Editing an antibody against a HicA toxin

The target is a bacterial addiction module toxin of the HicA family: MARITPIHWRKLLKIFQAEACILVGQTGDHLELKKAGAKRRIVIPKYRDIPVFIIENNLKTAGISRKRYFELQQKV

The starting antibody Fv, numbered sequentially along each chain, is: VH: EVQLEESGPELVKPGASVKISCKASGYTLTKFFTNWLRQKPGQGLEWIGWVYRTLTVYNEKFKDKATLTADTSSSIVYMHLSSLTSDDNAVYFCTRGREYGGFDYWGEGTLLTVSS VL: DILMTQTPLSLPVSLGDQASISCRSSQSFDEEFESNYFEWYLQKPGQSPTLLIYKVSNRYSGVPDRFSGSGSGTDFTLKISRVEAEDLGVYYCFQRLNFTGTFGAGTKLEVK

Computed backbone of the complex, before any changes:
């Protein structure tokens, strides 16, 4: 089973945008995205290597499964 | 060697604010989470929040009490506590958090005493 | 919010006994993501806590193999196969399932 690993913020942004998350603003050096039905915003810090903990908790917020994340990662 | 050096004990009056520091050495601060915890006299541990670079997350209980910041150039993490009361009497710990879980290195704790 | 219920609160033992400490979470542990953390800590008198177990069952470096963690779902257990004097103190469980985390109330392991 492939592991989720740190990734650049630009690639993570593309993954979320491909899953219907919409960029709605920026606070400091963090991007904020909204997805219909999500109770909280997705927060993407502008890091070269976003740690796995941050990636996974944003996936939980957006309702994106581990399987779907790897599918999107291949497309973007 | 990994070390977390906290600032010394604080004695303050009710209503004051305090800023506790945690100097990290022996590792690259920006590669780890720094967590803050408190322990009231004779009581258990409470998680306050963490900072990772510029990102902060707080326990809802502490969101109006604590503010976490990091100065990566000096490798110091700060916790600012406001509107202090005797309910804030505790030892406050900073800890290093691993990406795969665990607070593996701890400061020695900072005793905060709020007295009239 | 995650509520962690730790039992017992006090556990008197004789040295050499097996000890078992339980922790129950109000929210089920999900294995889909590796960011779901469950950990055990020991705080000896007058000292800062130290990490014993991370990710449910992994012993931290230097932790004797008489310590073992287990559990799934909402129920987690720390076992000490033969209690030694250096094991006395207060044990805490900790769970992080989101960006936030919660400690249990602690279990004091003490000599009868």
């Amino acid at each position: 089973m492939a592991r989720i690993t740190p990734i650049h913020w630009r690639k993570l942004l593309k993954i979320f945008q491909a899953e219907a998350c919409i960029l709605v603003g920026q606070t400091g050096d963090h991007l904020e995205l909204k997805k219909a039905g999500a109770k909280r915003r997705i927060v993407i810090p502008k890091y070269r290597d976003i740690p796995v903990f941050i990636i996974e908790n944003n996936l939980k917020t957006a309702g994106i499964s581990r399987k779907r994340y790897f599918e999107l990662q291949q497309k973007v | 060697e990994v070390q977390l050096e906290e600032s010394g004990p604080e004695l303050v009056k009710p209503g004051a604010s305090v800023k506790i520091s945690c100097k990290a050495s022996g590792y690259t601060l920006t590669k780890f989470f720094t967590n803050w915890l408190r322990q009231k006299p004779g009581q258990g541990l409470e998680w306050i929040g963490w900072v990772y670079r510029t990102l902060t997350v707080y326990n809802e209980k502490f969101k109006d009490k604590a503010t976490l910041t990091a100065d990566t150039s000096s490798s110091i993490v700060y916790m600012h506590l406001s509107s202090l009361t005797s309910d804030d009497n505790a030892v406050y710990f900073c800890t290093r958090g691993r990406e795969y879980g665990g607070f593996d290195y701890w400061g020695e704790g900072t005793l905060l005493t709020v007295s009239s | 919010d995650i509520l962690m219920t730790q039992t017992p609160l006090s556990l008197p033992v004789s040295l050499g006994d097996q000890a078992s400490i339980s922790c129950r979470s109000s929210q089920s542990f999900d294995e889909e993501f590796e960011s779901n953390y469950f950990e055990w800590y020991l705080q000896k008198p007058g000292q800062s806590p130290t990490l014993l177990i991370y990710k449910v069952s992994n012993r931290y470096s230097g932790v004797p193999d008489r310590f073992s963690g287990s559990g799934s779902g909402t129920d987690f257990t720390l076992k000490i196969s033969r209690v030694e004097a250096e094991d006395l103190g207060v044990y805490y469980c900790f769970q992080r399932l989101n960006f936030t985390g919660t400690f249990g109330a602690g279990t004091k392991l003490e000599v009868k």

All structures and binding effects here are computed predictions, not measurements.

The first step makes the light-chain edit F33Q in CDR-L1, where the phenylalanine lies against target I4, E56, L59, K60 and R66. The predicted effect on binding is unfavorable, so the starting design remains the incumbent, the best design so far. Glutamine reaches only E56, and neighboring light-chain E32 and E34 let go of target R66 and R3. New polar contacts form nearby, but they probably cannot replace a ring that covers both hydrophobic residues and the carbon stems of charged ones.

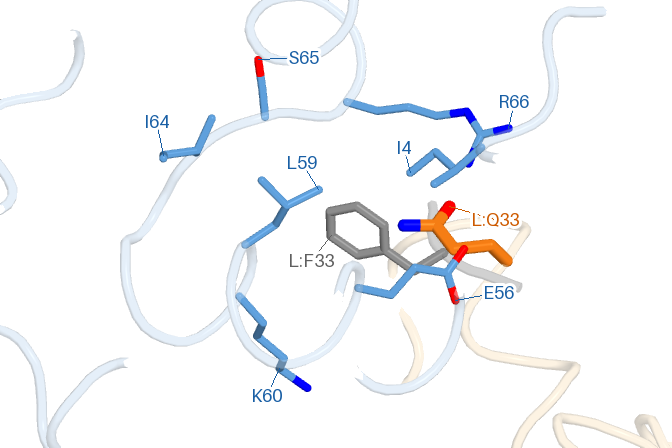
Light-chain F33Q near target I4, E56, L59, K60 and R66, with the old side chain gray, the new one orange and target residues blue. The close-ups each come from a single predicted structure, whose polar contacts are dashed; only those that persist from model to model count as bonds in the text.

Heavy-chain T54L changes a CDR-H2 threonine that hydrogen bonds to target loop residues D29 and Y47. Predicted affinity is lower than the incumbent's. Leucine still touches D29 but makes none of those bonds, and heavy-chain Y52 loses its backbone bond to Y47. This polar spot seems to suit a small hydroxyl-bearing side chain better than a hydrocarbon.

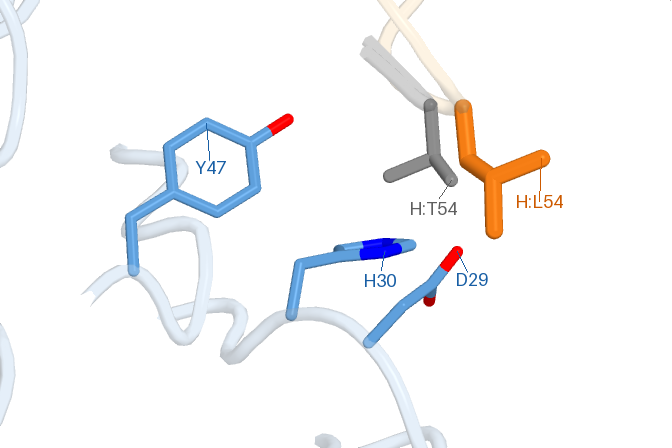
Heavy-chain T54L beside target D29, H30 and Y47.

Heavy-chain F33E and Y52H come together. F33, in CDR-H1, rests on target F53, while Y52, in CDR-H2, contacts target Y47, P51 and I54. Modelled in complex, the variant seems no different as a binder, and the incumbent stays. Glutamate only grazes F53, but histidine reaches it, keeps Y47 and P51, and adds a hydrogen bond to Y47 as heavy-chain T54 loses one. Gains may offset losses, so neither edit can be called harmless alone.

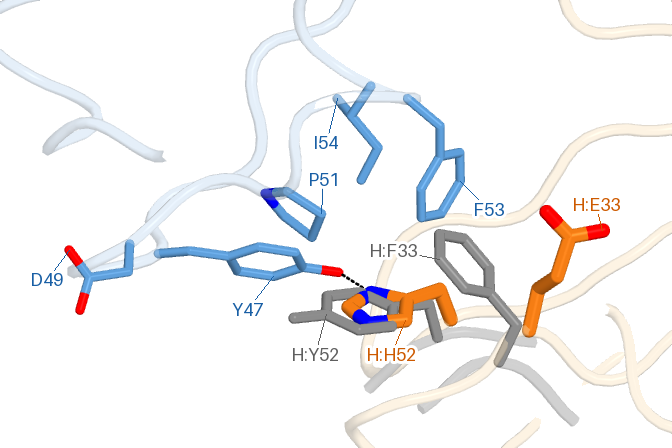
Heavy-chain Y52H and F33E near target Y47, P51, F53 and I54.

Light-chain F33K returns to the ring lying across target I4, E56, L59, K60 and R66. The predicted effect is strongly unfavorable. Lysine retains only R66, and light-chain E32 and E34 again lose their original partners. Besides removing the ring, the edit puts a positive charge near target R3, K60 and R66, which may explain why it fares worse than glutamine.

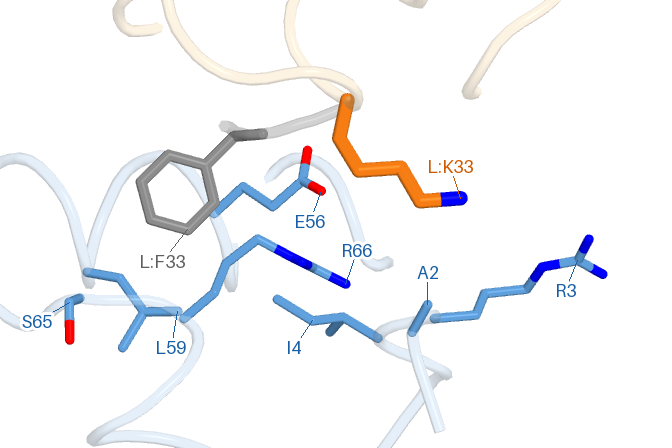
Light-chain F33K among target R3, I4, E56, L59 and R66.

Light-chain F99Y adds a hydroxyl to a CDR-L3 ring that sits on target helix residues F53, I54 and N57. Predicted affinity is similar to the incumbent's, and the edit is not kept. Tyrosine preserves the backbone hydrogen bond to N57 and gains a bond to N58, but leaves F53 and I54. It appears to be an even trade of hydrophobic contact for polar contact.

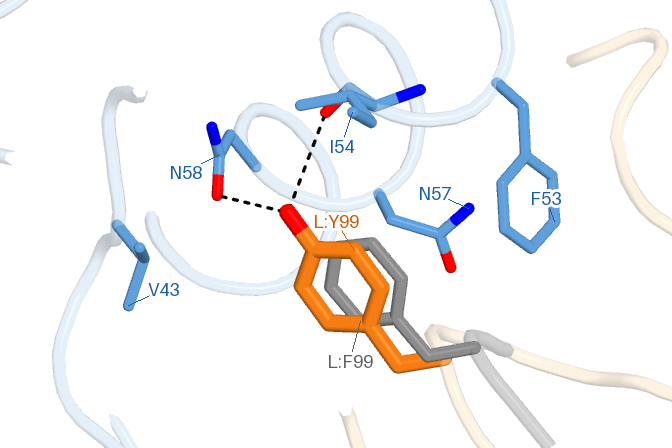
Light-chain F99Y beside target F53, I54, N57 and N58.

The next step pairs heavy-chain W50F with light-chain S35R. Both original residues touch target F53, and the serine also hydrogen bonds to target E56 and K60. In the model, the variant looks like a weaker binder. Phenylalanine still meets F53, while arginine lies along V52 and E56, keeping the backbone bond to E56 but losing the serine's side-chain bonds. Those bonds are a plausible cause, though the smaller heavy-chain ring could also contribute.

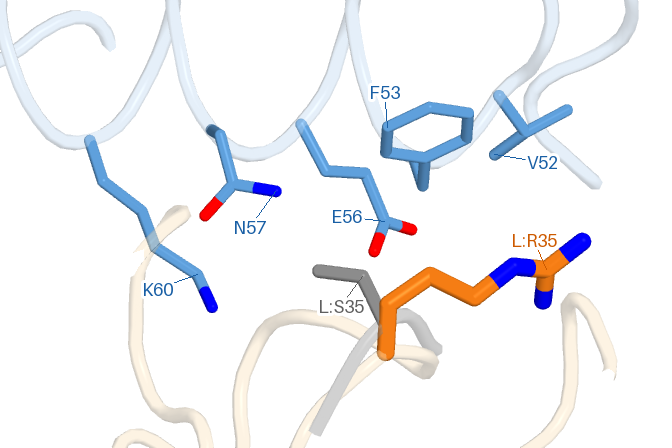
Light-chain S35R near target V52, F53, E56 and K60.

Light-chain F33T puts a short, branched residue in place of the ring spanning target I4, L59 and their charged neighbors. The prediction is unfavorable. Threonine merely brushes E56 and R66, and the antibody settles into a different position. With glutamine, lysine and threonine all falling short, the likely common cause is the loss of a broad nonpolar surface.

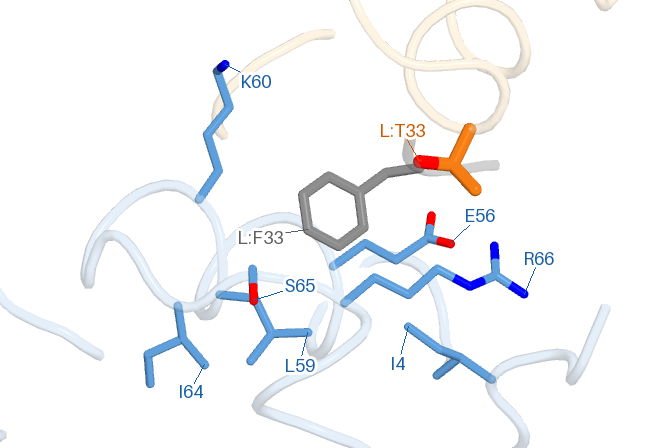
Light-chain F33T near target I4, E56, L59, K60 and R66.

Light-chain N36F replaces a CDR-L1 asparagine that hydrogen bonds to target K60. Predicted affinity is about level with the incumbent, which stays. The ring loses that bond and makes only glancing contact with target E56. The bond was probably worth little, as is common where water competes for a surface lysine.

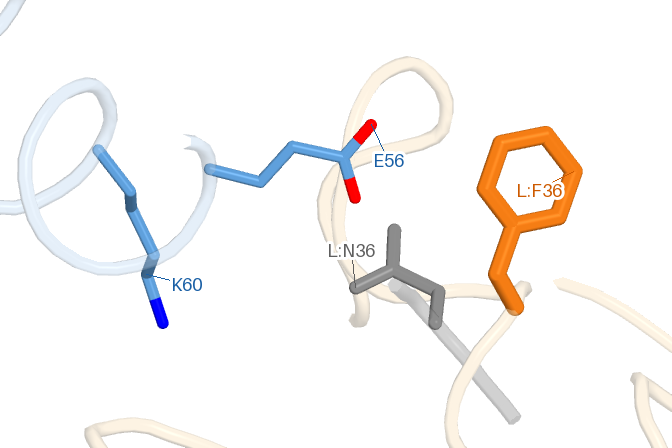
Light-chain N36F beside target E56 and K60.

Light-chain R96F and N98L both alter CDR-L3. The arginine leans on target F53, and the asparagine sits at the fringe of target F53, N57 and K60. The modelled variant appears to be a stronger binder and becomes the incumbent, carrying both edits forward. F96 meets F53 with an uncharged ring, while L98 lies against K60 and hydrogen bonds through its backbone to N57. Heavy-chain F33 also gains target I54, and light-chain F33 moves from I4 toward I64. Nonpolar side chains plausibly cover this helix face better, but the credit belongs to the pair.

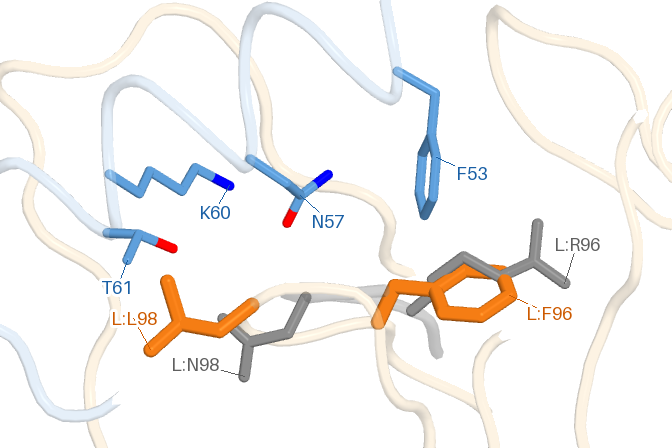
Light-chain N98L and R96F against target F53, N57, K60 and T61.

Light-chain F33Q is now combined with light-chain F99S. In the new incumbent, F33 contacts target L59, K60, G63, I64 and S65, and F99 contacts target R40, I54, N57 and N58. The predicted effect is unfavorable. Glutamine touches only E56, serine keeps only the backbone bond to N57, and the antibody repositions. Lost aromatic surface is the likely reason, but F33Q was already costly alone, so the serine's share is unknown.

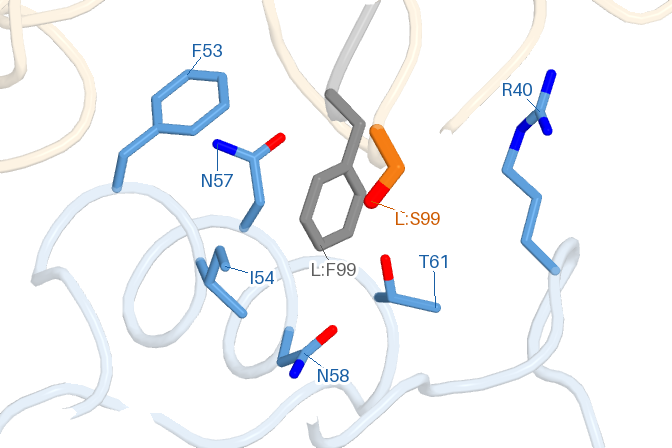
Light-chain F99S near target R40, I54, N57 and N58.

Heavy-chain F33Y adds a hydroxyl to a ring now nestled against target P51, F53 and I54. Predicted affinity falls below the incumbent's. Tyrosine holds no consistent contact with the target, and heavy-chain E99 loses P51. The hydroxyl may fit poorly in this nonpolar spot. Glutamate was tolerated here earlier, but with a partner edit and when this position touched only F53.

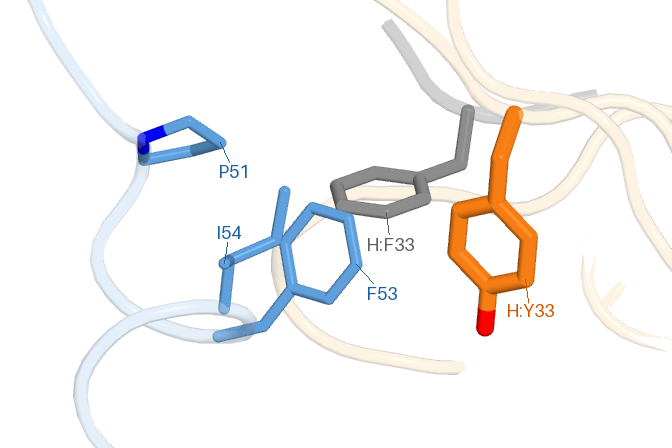
Heavy-chain F33Y beside target P51, F53 and I54.

Heavy-chain Y52L replaces the ring that contacts target Y47 and P51. Modelled with the target, the variant seems a weaker binder. Leucine keeps Y47, including the backbone bond, but loses P51, and heavy-chain T54 stops hydrogen bonding to Y47. Histidine reached both target residues in the earlier pair, suggesting that a flat ring helps bridge them.

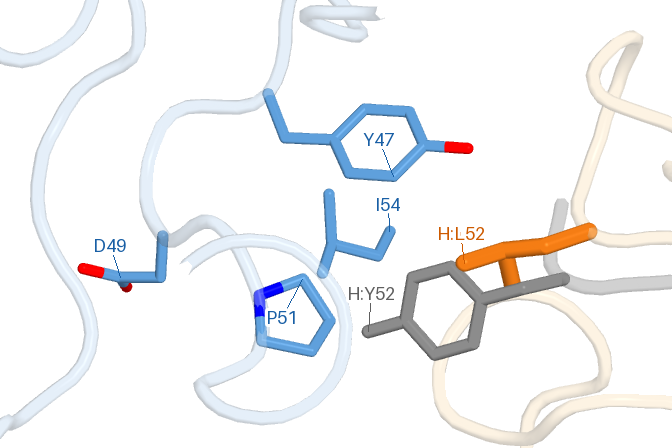
Heavy-chain Y52L near target Y47, D49, P51 and I54.

Heavy-chain E99D shortens a CDR-H3 acid that touches target P51 and hydrogen bonds to the backbone of target V52. The prediction is favorable, and the edit joins the incumbent. Aspartate contacts P51 and V52 and bonds to the backbones of both V52 and F53. These residues begin a helix, where backbone NH groups lack partners, and the shorter, less flexible acid probably caps them more neatly.

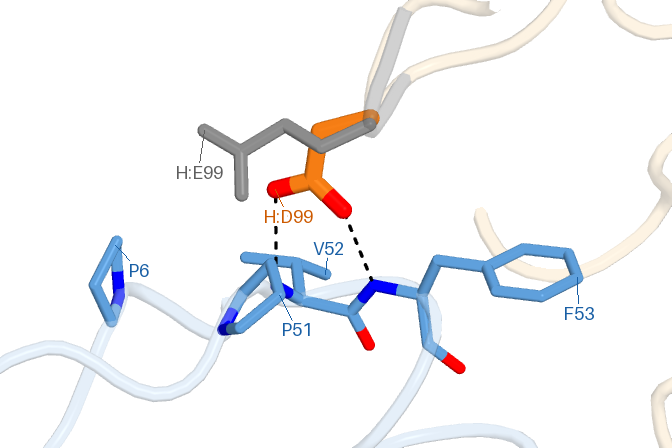
Heavy-chain E99D beside target P51, V52 and F53.

Light-chain E34S changes a CDR-L1 glutamate that by now only skims target E56. Predicted affinity is much the same, so the incumbent stands. Serine touches E56 and K60 to no evident benefit. The glutamate's starting salt bridge to target R3 is already gone, so there was probably little to lose.

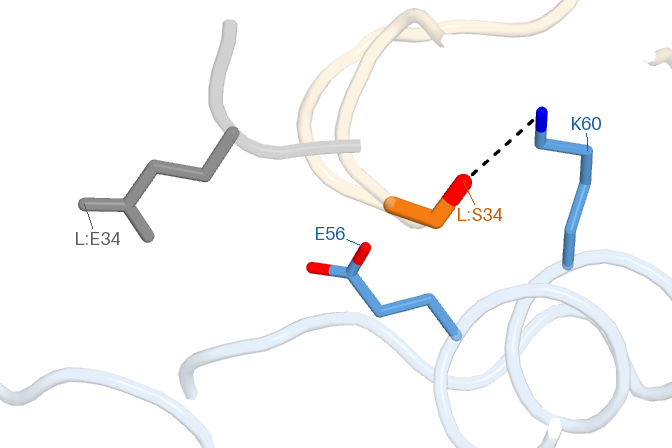
Light-chain E34S near target E56 and K60, with the old binder overlaid on the new pose.

Heavy-chain L55A trims a CDR-H2 leucine that reaches V43 on a target strand. In the model, the variant looks like a much weaker binder. Alanine touches P45 and makes a backbone bond to Y47, but loses V43. Farther away, heavy-chain W50 leaves target F53, and heavy-chain D99 loses P51 and its bond to V52. The leucine may therefore brace the heavy chain against the target, mattering more than its small footprint suggests.

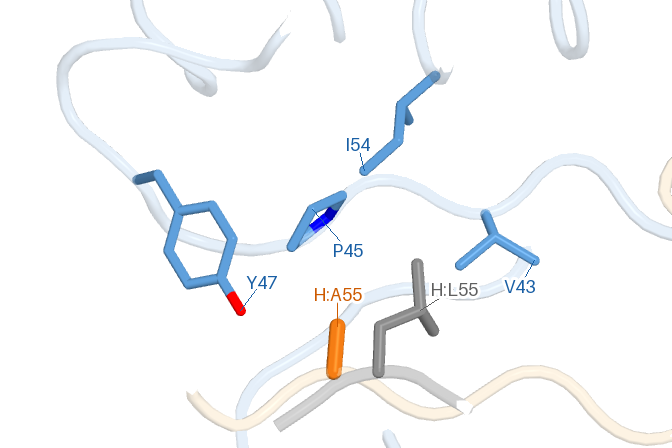
Heavy-chain L55A near target V43, P45, Y47 and I54.

Heavy-chain D99N is paired with light-chain E32M. The aspartate bonds to the backbone of target V52 and F53, while the glutamate has only marginal contact with target R66. The predicted effect is unfavorable. Asparagine keeps the aspartate's contacts and methionine gains a backbone bond to R66, so contacts do not explain the result. Both edits remove a negative charge, which could matter at a helix start or near an arginine, but neither is tested alone.

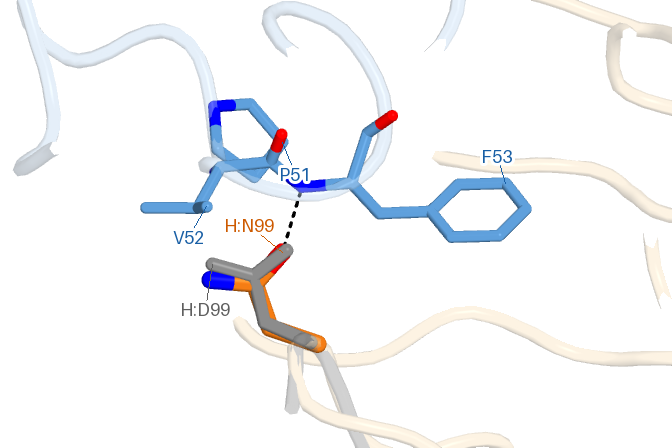
Heavy-chain D99N beside target P51, V52 and F53.

Heavy-chain R53Y replaces a CDR-H2 arginine that lies against target Y47 and forms a salt bridge with target D49. Predicted affinity is lower than the incumbent's. Tyrosine keeps the Y47 contact but cannot make the salt bridge, and heavy-chain Y52 and T54 lose their hydrogen bonds to Y47. The charge pair likely helps hold the two loops in register.

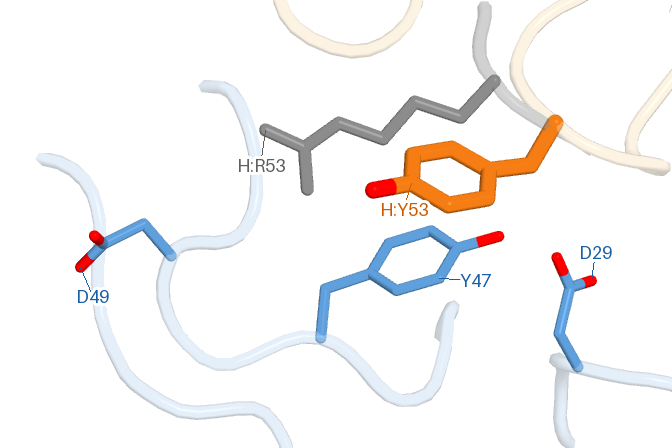
Heavy-chain R53Y near target D29, Y47 and D49.

The best design overall carries light-chain R96F and N98L with heavy-chain E99D. It is predicted to bind far better than the start, with a confidently modelled interface.

Its sequence is: VH: EVQLEESGPELVKPGASVKISCKASGYTLTKFFTNWLRQKPGQGLEWIGWVYRTLTVYNEKFKDKATLTADTSSSIVYMHLSSLTSDDNAVYFCTRGRDYGGFDYWGEGTLLTVSS VL: DILMTQTPLSLPVSLGDQASISCRSSQSFDEEFESNYFEWYLQKPGQSPTLLIYKVSNRYSGVPDRFSGSGSGTDFTLKISRVEAEDLGVYYCFQFLLFTGTFGAGTKLEVK

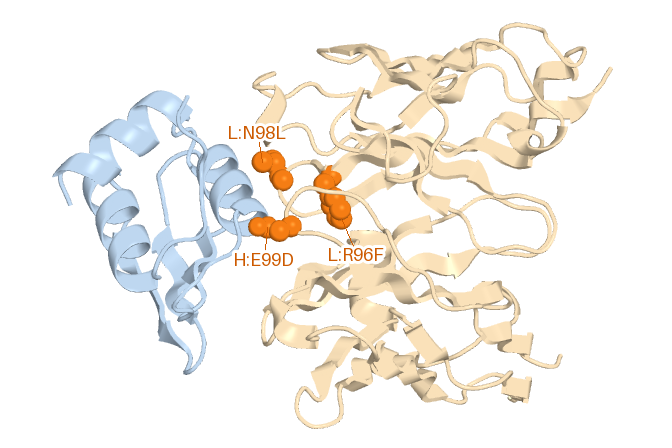
The final complex, with the target pale blue, the binder pale orange and side chains that differ from the start as orange spheres.

The predictions favor covering the target helix from F53 to K60 with aromatic and aliphatic side chains. Heavy-chain F33 and W50 and light-chain Y37 and F96 surround target F53, while light-chain L98 and F99 extend the cover and bond through their backbones to N57. Polar groups are favored where they have specific partners: a short acid at heavy-chain 99 for the start of the helix, and light-chain S35 and Y37 for target E56.

Beside the helix, the predictions favor an intact heavy-chain CDR-H2, with a ring at 52 for target Y47 and P51, arginine at 53 for D49, threonine at 54 for Y47, and leucine at 55 for V43. They also favor phenylalanine at light-chain 33, although it was tested only in earlier designs and is not among the final model's main contacts. Light-chain 34 and 36 appear more forgiving. The changes to avoid are polar replacements at light-chain 33, especially lysine, shrinking heavy-chain L55, adding a hydroxyl to heavy-chain F33, and disturbing the hydrogen bonds around target Y47 without replacing them.